The target is a polymerase nucleotidyl transferase domain-containing protein from Chloroflexota.

Target sequence: MATSNPSRVKIKIPKKELIALCRRYQVQKLALFGSVLGNNFSADSDVDVLVSFLPNARIGLLTFSRLQRELAELFHRPVDLVPMDGLKPLIRDSVLADIEEIYAA

Starting nanobody (VHH) binder, numbered sequentially along the chain: QVQLVETGGGLVQAGGSLRLSCAASGNISSIDAMGWFRQAPGKQRELVAAIVNDGRTEYADSVKGRFTISRDNTKGSVYLQMNSLKPEDTAVYYCAAYQKMGRVYYVSYWGRGTQVTVSS

Computed backbone of the complex, before any changes:
Amino acid sequence: MATSNPSRVKIKIPKKELIALCRRYQVQKLALFGSVLGNNFSADSDVDVLVSFLPNARIGLLTFSRLQRELAELFHRPVDLVPMDGLKPLIRDSVLADIEEIYAA
Amino acid sequence: QVQLVETGGGLVQAGGSLRLSCAASGNISSIDAMGWFRQAPGKQRELVAAIVNDGRTEYADSVKGRFTISRDNTKGSVYLQMNSLKPEDTAVYYCAAYQKMGRVYYVSYWGRGTQVTVSS
């Protein structure tokens, strides 16, 4: 029996609402990483989320914090939102080695 | 490390004004923007105003026309002039310092916060 969510994702993903949110913020990709994919995820854990924006997206100082807040409301827990575009080369490969993509434009 | 210290909070009647100040110390050359967030009881922290090192500013819609952010780059200080205050502006106000990664600004440092209370 198949589930609607990947088995290792420890939170419920409301797909319709997520798609609408990502379109509104001109998101290119959204992915989960960190403890939400592993065995150490608890009721108090933040959800670690990677984001990339479409090439022509307008990204102001308010954009990032609003998206983070709205994702936290959608997932009903705090979100630690991290831009893929800003990953330092030293850590980029290790972060990207174990992600679960939840949205792609 | 950067430390941020806010001053200027207090109690004021609706329609009044306050000026918040935030002094940054430490490795301030690593900071790409500064701003003010606020958190009212029972609500999530929200951005109020921010200023980039080049002088560009952004404001929340709820404060446009009433609040003005400014910065003294030589002193590493940021200020928030708050005019025409309303009871809904009541919150703890936090100074924030951003670092830029790619096209995106992150808040890397937070101050302790200063209480602003606007009485009706």
């Amino acid at each position: 029996m198949a589930t609607s969510n990947p088995s290792r994702v420890k939170i419920k993903i409301p797909k319709k609402e997520l798609i609408a949110l990502c379109r509104r913020y001109q998101v290119q990709k959204l992915a989960l990483f960190g403890s939400v994919l592993g065995n150490n995820f608890s009721a108090d854990s933040d959800v670690d989320v990677l984001v990339s924006f479409l090439p022509n997206a307008r990204i102001g100082l308010l954009t990032f914090s609003r998206l983070q807040r709205e994702l936290a409301e959608l997932f009903h827990r705090p979100v630690d939102l991290v831009p893929m575009d800003g990953l330092k080369p030293l850590i980029r490969d290790s972060v990207l080695a174990d992600i679960e993509e939840i949205y792609a434009a | 490390q950067v430390q941020l210290v806010e001053t200027g909070g207090g109690l004021v009647q609706a329609g009044g004004s306050l000026r918040l100040s935030c002094a940054a110390s430490g490795n301030i050359s690593s900071i790409d923007a500064m701003g003010w967030f606020r958190q009212a009881p029972g609500k999530q922290r929200e951005l109020v105003a921010a200023i980039v090192n080049d002088g560009r500013t952004e404001y929340a819609d709820s404060v446009k026309g009433r609040f003005t952010i400014s910065r003294d780059n030589t002193k590493g200080s940021v200020y928030l002039q708050m005019n025409s205050l309303k009871p809904e502006d009541t919150a703890v106000y936090y100074c924030a310092a951003y670092q830029k990664m790619g096209r995106v600004y992150y808040v890397s440092y937070w101050g302790r916060g200063t209480q602003v209370t606007v009485s009706s």

All structures and binding effects here are model predictions, so experiments might show otherwise.

Q: Is the E58M candidate likely to gain or lose affinity for the target?

A: It is likely to lose affinity. In the starting design, the binder's CDR2 residue Glu58 rests against target Gly60, Leu61 and Leu62 and hydrogen-bonds to the backbone of those leucines, where a helix begins. A carboxylate suits the exposed amide groups at the start of a helix. Methionine cannot replace that chemistry, which may be why the model finds no reliable binding mode.

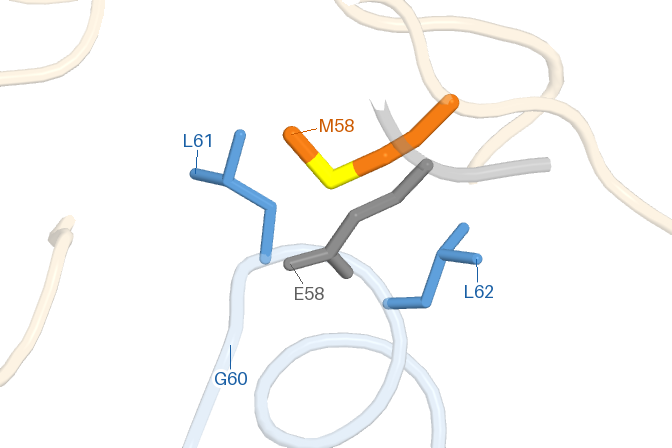
Close-up of E58M beside target Gly60, Leu61 and Leu62, with the old side chain gray, the new one orange and target residues blue. These views use one predicted model apiece and draw its polar contacts as dashes; a bond that most other predictions lack is treated as absent in the text.

Q: Should R103G bind worse than the best design so far?

A: Yes, it is predicted to bind worse. The binder's Arg103, in CDR3, hydrogen-bonds to the backbone of target Phe53, Leu54, Pro55 and Ala57 and touches Ile59. Glycine has no side chain to make those bonds and may also loosen the loop. This candidate's placement on the target is uncertain.

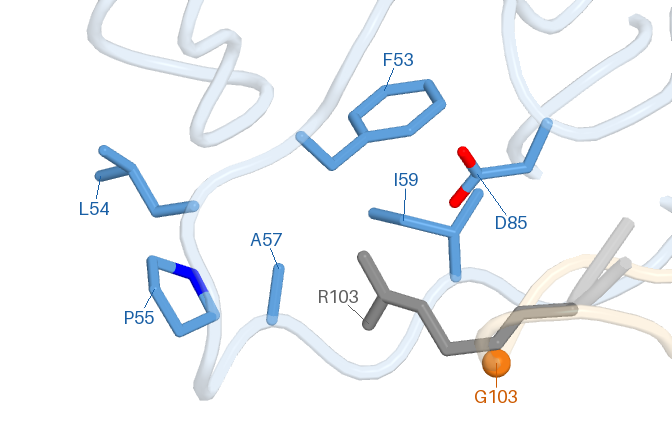
R103G with target Phe53, Leu54, Pro55, Ala57 and Ile59.

Q: Would E58L make the binder better?

A: Probably not; predicted binding is worse, with no dependable pose. Leucine could in principle pack against target Leu61 and Leu62, but like methionine it cannot reproduce glutamate's hydrogen bonds. Hydrophobic contact alone seems insufficient here.

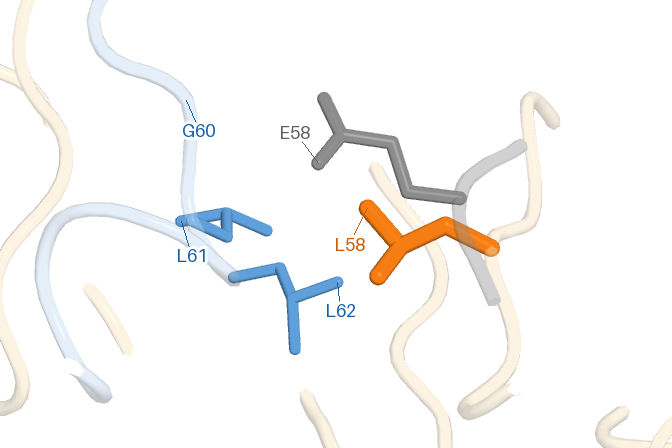
E58L with target Gly60, Leu61 and Leu62.

Q: Is R103Y something I'd regret ordering, binding-wise?

A: Probably; binding is expected to weaken, and the model cannot place the binder confidently. Tyrosine offers bulk and a hydroxyl, but probably cannot span the target backbone around Phe53 to Ala57 as arginine's guanidinium group does.

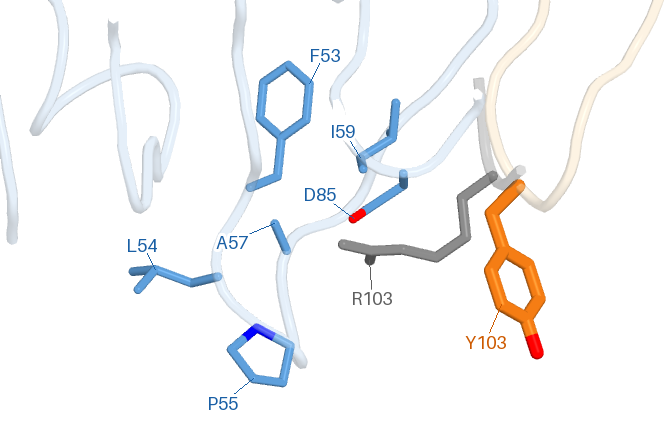
R103Y laid onto the earlier design's pose, with target Phe53, Leu54, Pro55 and Ala57.

Q: Is Y106Q likely to gain or lose affinity?

A: It is predicted to gain a great deal. The binder's Tyr106, in CDR3, lies against target Phe64 and Pro83, whereas glutamine keeps only Pro83. Elsewhere, binder framework residue Gln44 gains a hydrogen bond to the backbone of target Arg69, binder Glu46 packs against that arginine, and binder Arg103 leaves target Ile59. The smaller side chain may let the nanobody settle differently. Y106Q is carried forward.

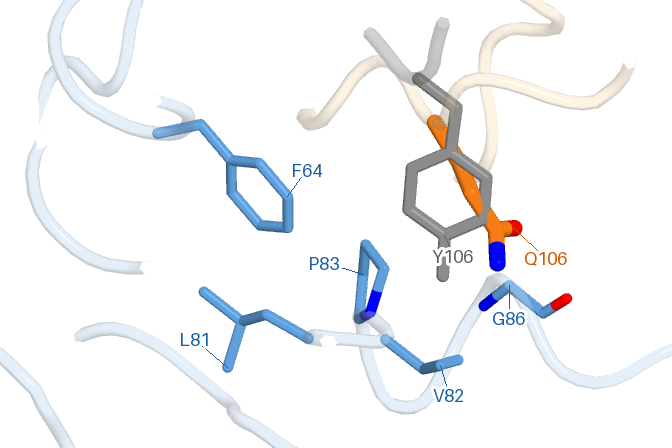
Y106Q with target Phe64, Leu81, Val82 and Pro83.

Q: Should adding Y98H give worse binding than the best design so far?

A: No, it should bind better. This binder CDR3 position touches target Leu61 both before and after. The changes lie nearby: binder Met101 trades target Asp85 for Pro83, binder Val104 gains target Ile59, and binder Gln106 hydrogen-bonds to the backbone of target Leu81. A smaller ring may preserve the leucine contact while letting the loop fit more closely. The design now carries Y98H/Y106Q.

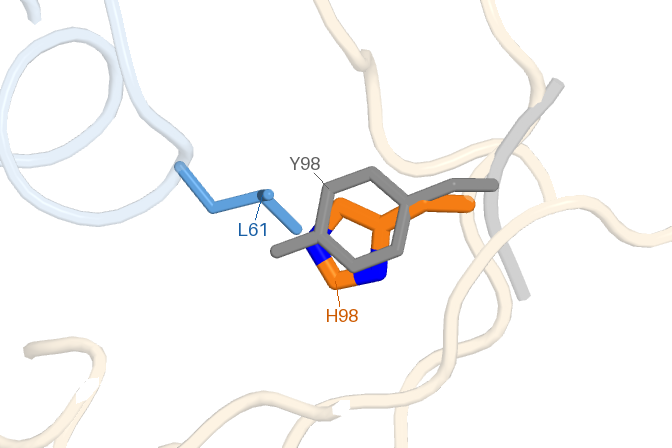
Y98H with target Leu61.

Q: Would Y105V make the binder better?

A: Probably not; it looks far worse in the model, with no trustworthy pose. The binder's Tyr105, in CDR3, lies against target Leu61. Valine is hydrophobic too, but short and branched, and probably cannot cover the same surface.

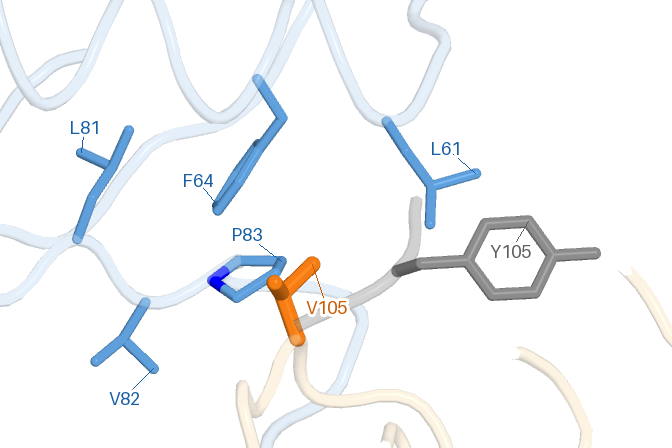
Y105V laid onto the earlier design's pose, with target Leu61, Phe64 and Pro83.

Q: Would I regret ordering R103Y on top of Y98H/Y106Q?

A: Probably; predicted binding gets far worse. Here binder Arg103 retains its bonds to the target backbone and also rests against target Pro55. Tyrosine again leaves the pose unresolved, suggesting that the other substitutions have not made those bonds dispensable.

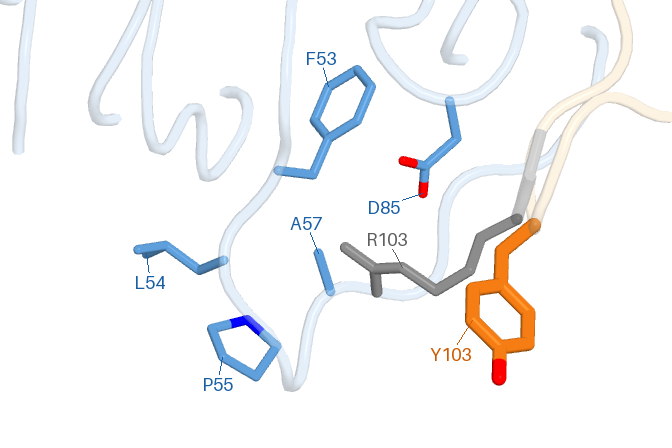
R103Y with target Phe53, Leu54, Pro55 and Ala57.

Q: Is the Y105H candidate likely to gain or lose affinity?

A: It is likely to lose a great deal, and no convincing complex emerges. Histidine keeps an aromatic ring where binder Tyr105 meets target Leu61, but is smaller and more polar. Together with the valine result, this suggests that the position needs a large aromatic surface.

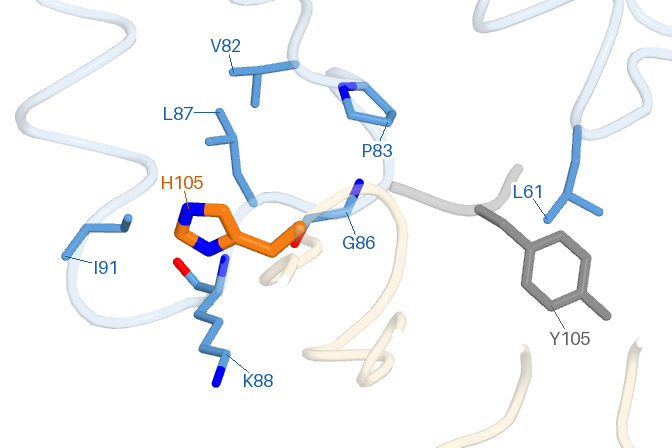
Y105H laid onto the earlier design's pose, with target Leu61, Pro83 and Leu87.

Q: Should E58L, added to Y98H/Y106Q, bind worse than the best design so far?

A: Yes, far worse by prediction, again without a reliable pose. Binder Glu58 still hydrogen-bonds to the backbone of target Leu61 and Leu62 in the best design so far, so losing that anchor remains the likely cause.

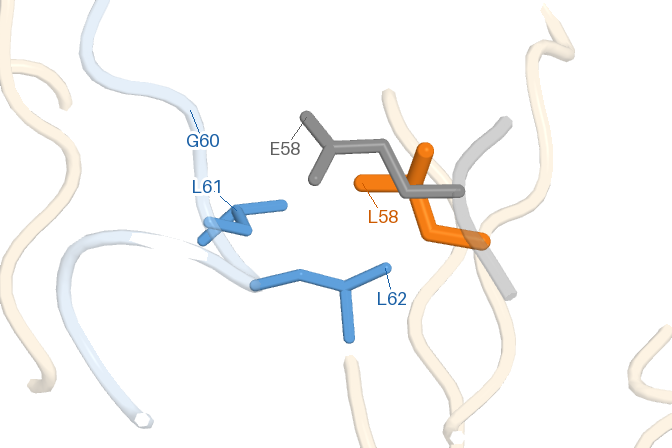
E58L beside target Gly60, Leu61 and Leu62.

Q: Would R103E improve the binder?

A: Probably not; modelled binding is worse. Glutamate loses arginine's bonds to the target backbone and only grazes target Ile59 and Asp85, while binder Met101 loses target Pro83. A carboxylate cannot donate hydrogen bonds to backbone carbonyls, and Asp85 may repel it.

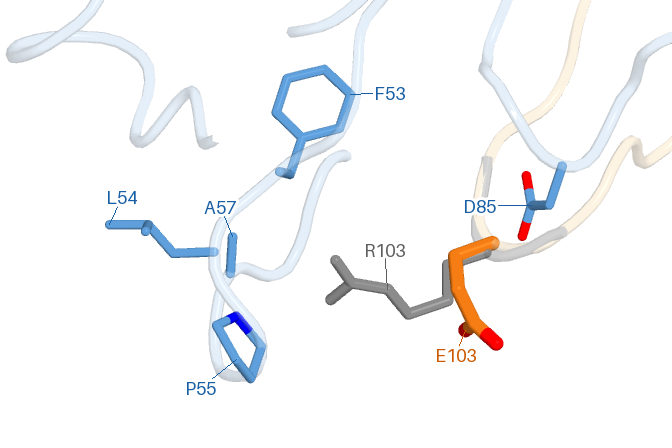
R103E with target Phe53, Leu54, Pro55, Ala57 and Asp85.

Q: Is H98M a substitution I'd regret ordering?

A: Probably; binding is expected to get far worse. Binder His98 touches target Leu61, but methionine makes no lasting contact. Binder Gln44 also loses its hydrogen bond to target Arg69, Glu46 its packing there, and Met101 its contact with target Pro83. Since both tyrosine and histidine reach Leu61, a flat ring may hold this spot better than a flexible chain.

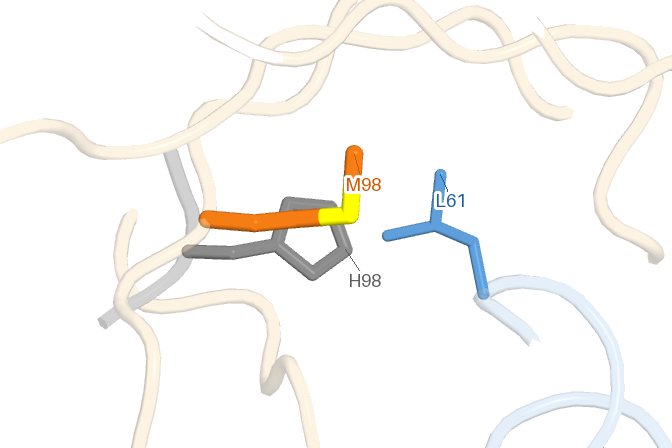
H98M with target Leu61.

Q: Is A50V likely to gain or lose affinity?

A: It is predicted to lose heavily. This binder CDR2 position contacts target Leu61 with either side chain. Binder Val52 gains contact with target Leu61 and binder Arg103 with target Ile59, but the framework's Gln44 and Glu46 lose their packing against target Arg69, along with Gln44's hydrogen bond. The extra bulk may tilt the nanobody away from that edge.

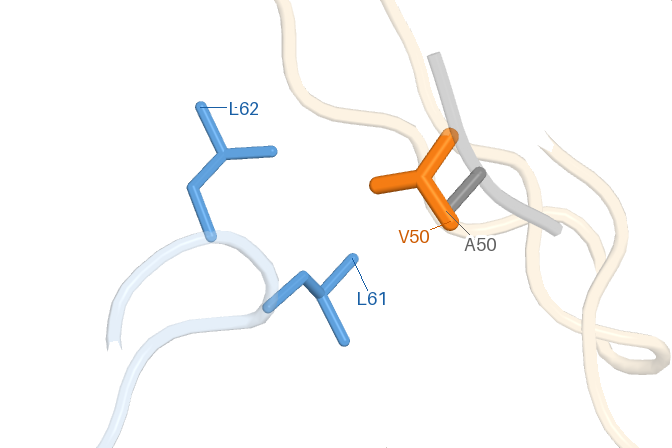
A50V with target Leu61 and Leu62.

Q: Should Q106Y, which restores the starting residue, bind worse than the best design so far?

A: No, it is predicted to bind better. Binder Gln106 hydrogen-bonds to the backbone of target Leu81 and touches Pro83. Tyrosine instead hydrogen-bonds to target Asp80 and lies along Leu81, Val82 and Pro83, unlike its starting position against Phe64 and Pro83. The preference reverses with binder His98 in place of Tyr98, perhaps because the smaller ring makes room for this arrangement. Q106Y is kept.

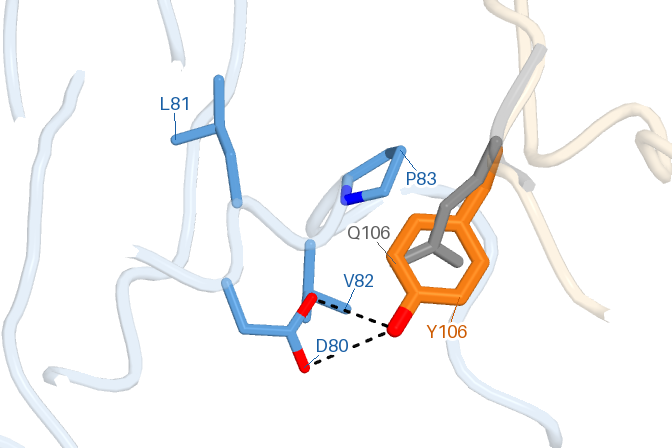
Q106Y with target Asp80, Leu81, Val82 and Pro83.

Q: Would K100L make the binder better?

A: Probably not; predicted binding looks about the same. Neither lysine nor leucine at this binder CDR3 position consistently touches the target. Binder Arg103 loses packing against target Pro55 and binder Val104 against target Ile59, at no evident cost. Lys100 stays.

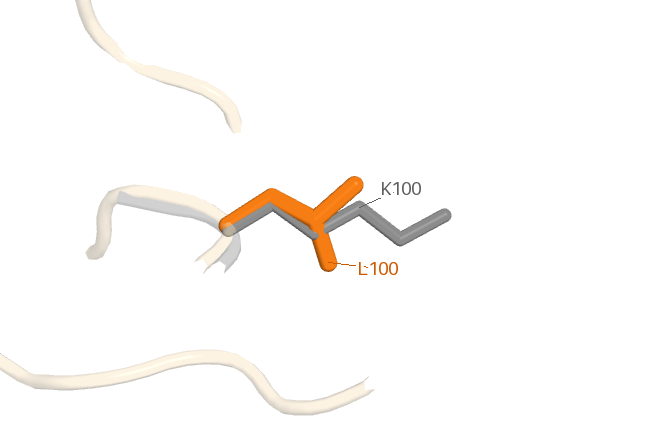
K100L, with no target residue close enough to draw.

Q: Would I regret ordering S108T, binding-wise?

A: Not really; binding is expected to be about unchanged. Neither serine nor threonine at this binder CDR3 position keeps contact with the target, so the added methyl group probably has little to act on. Ser108 stays.

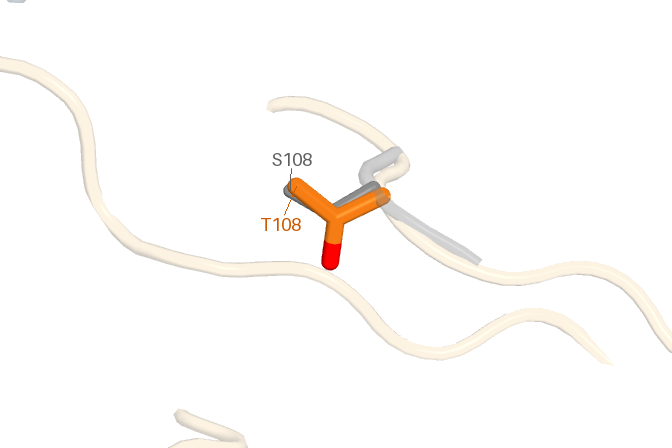
S108T, with no target residue near enough to show.

The best design overall carries only Y98H, since position 106 has returned to tyrosine. It is predicted to bind far better than the starting design, and its interface is modelled with confidence.

Final sequence: QVQLVETGGGLVQAGGSLRLSCAASGNISSIDAMGWFRQAPGKQRELVAAIVNDGRTEYADSVKGRFTISRDNTKGSVYLQMNSLKPEDTAVYYCAAHQKMGRVYYVSYWGRGTQVTVSS

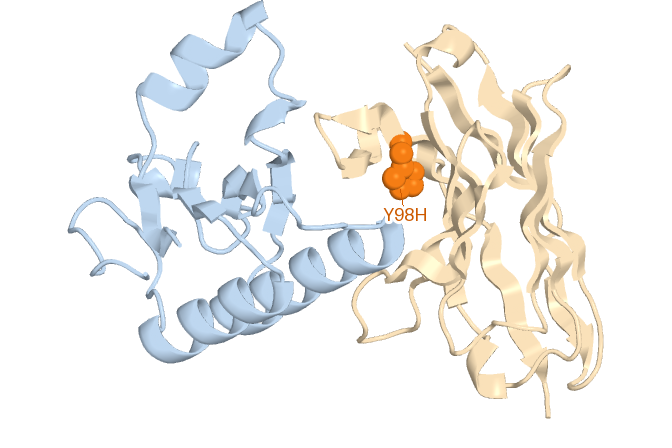
The whole final complex, with the target pale blue, the binder pale orange and the Y98H side chain as orange spheres.

The predictions favor a binder that surrounds target Leu61 with closely fitted side chains: a small Ala50, a compact ring at His98 and a large aromatic Tyr105, supported by Leu47. They also favor polar anchors on the target backbone, with binder Glu58 accepting hydrogen bonds at Leu61 and Leu62, and binder Arg103 donating them around Phe53 to Ala57.

At binder position 106, the preferred residue depends on position 98: glutamine alongside Tyr98, but tyrosine, reaching target Asp80, alongside His98. Binder Met101 and Val104 add hydrophobic contact around target Pro83, and the framework's Gln44 and Glu46 meet target Arg69, although no candidate tests these positions directly.

The predictions argue against hydrophobic replacements for binder Glu58, giving up Arg103, shrinking Tyr105, enlarging Ala50 or putting a flexible chain at position 98. The substitutions tried at positions 100 and 108 offer no expected gain.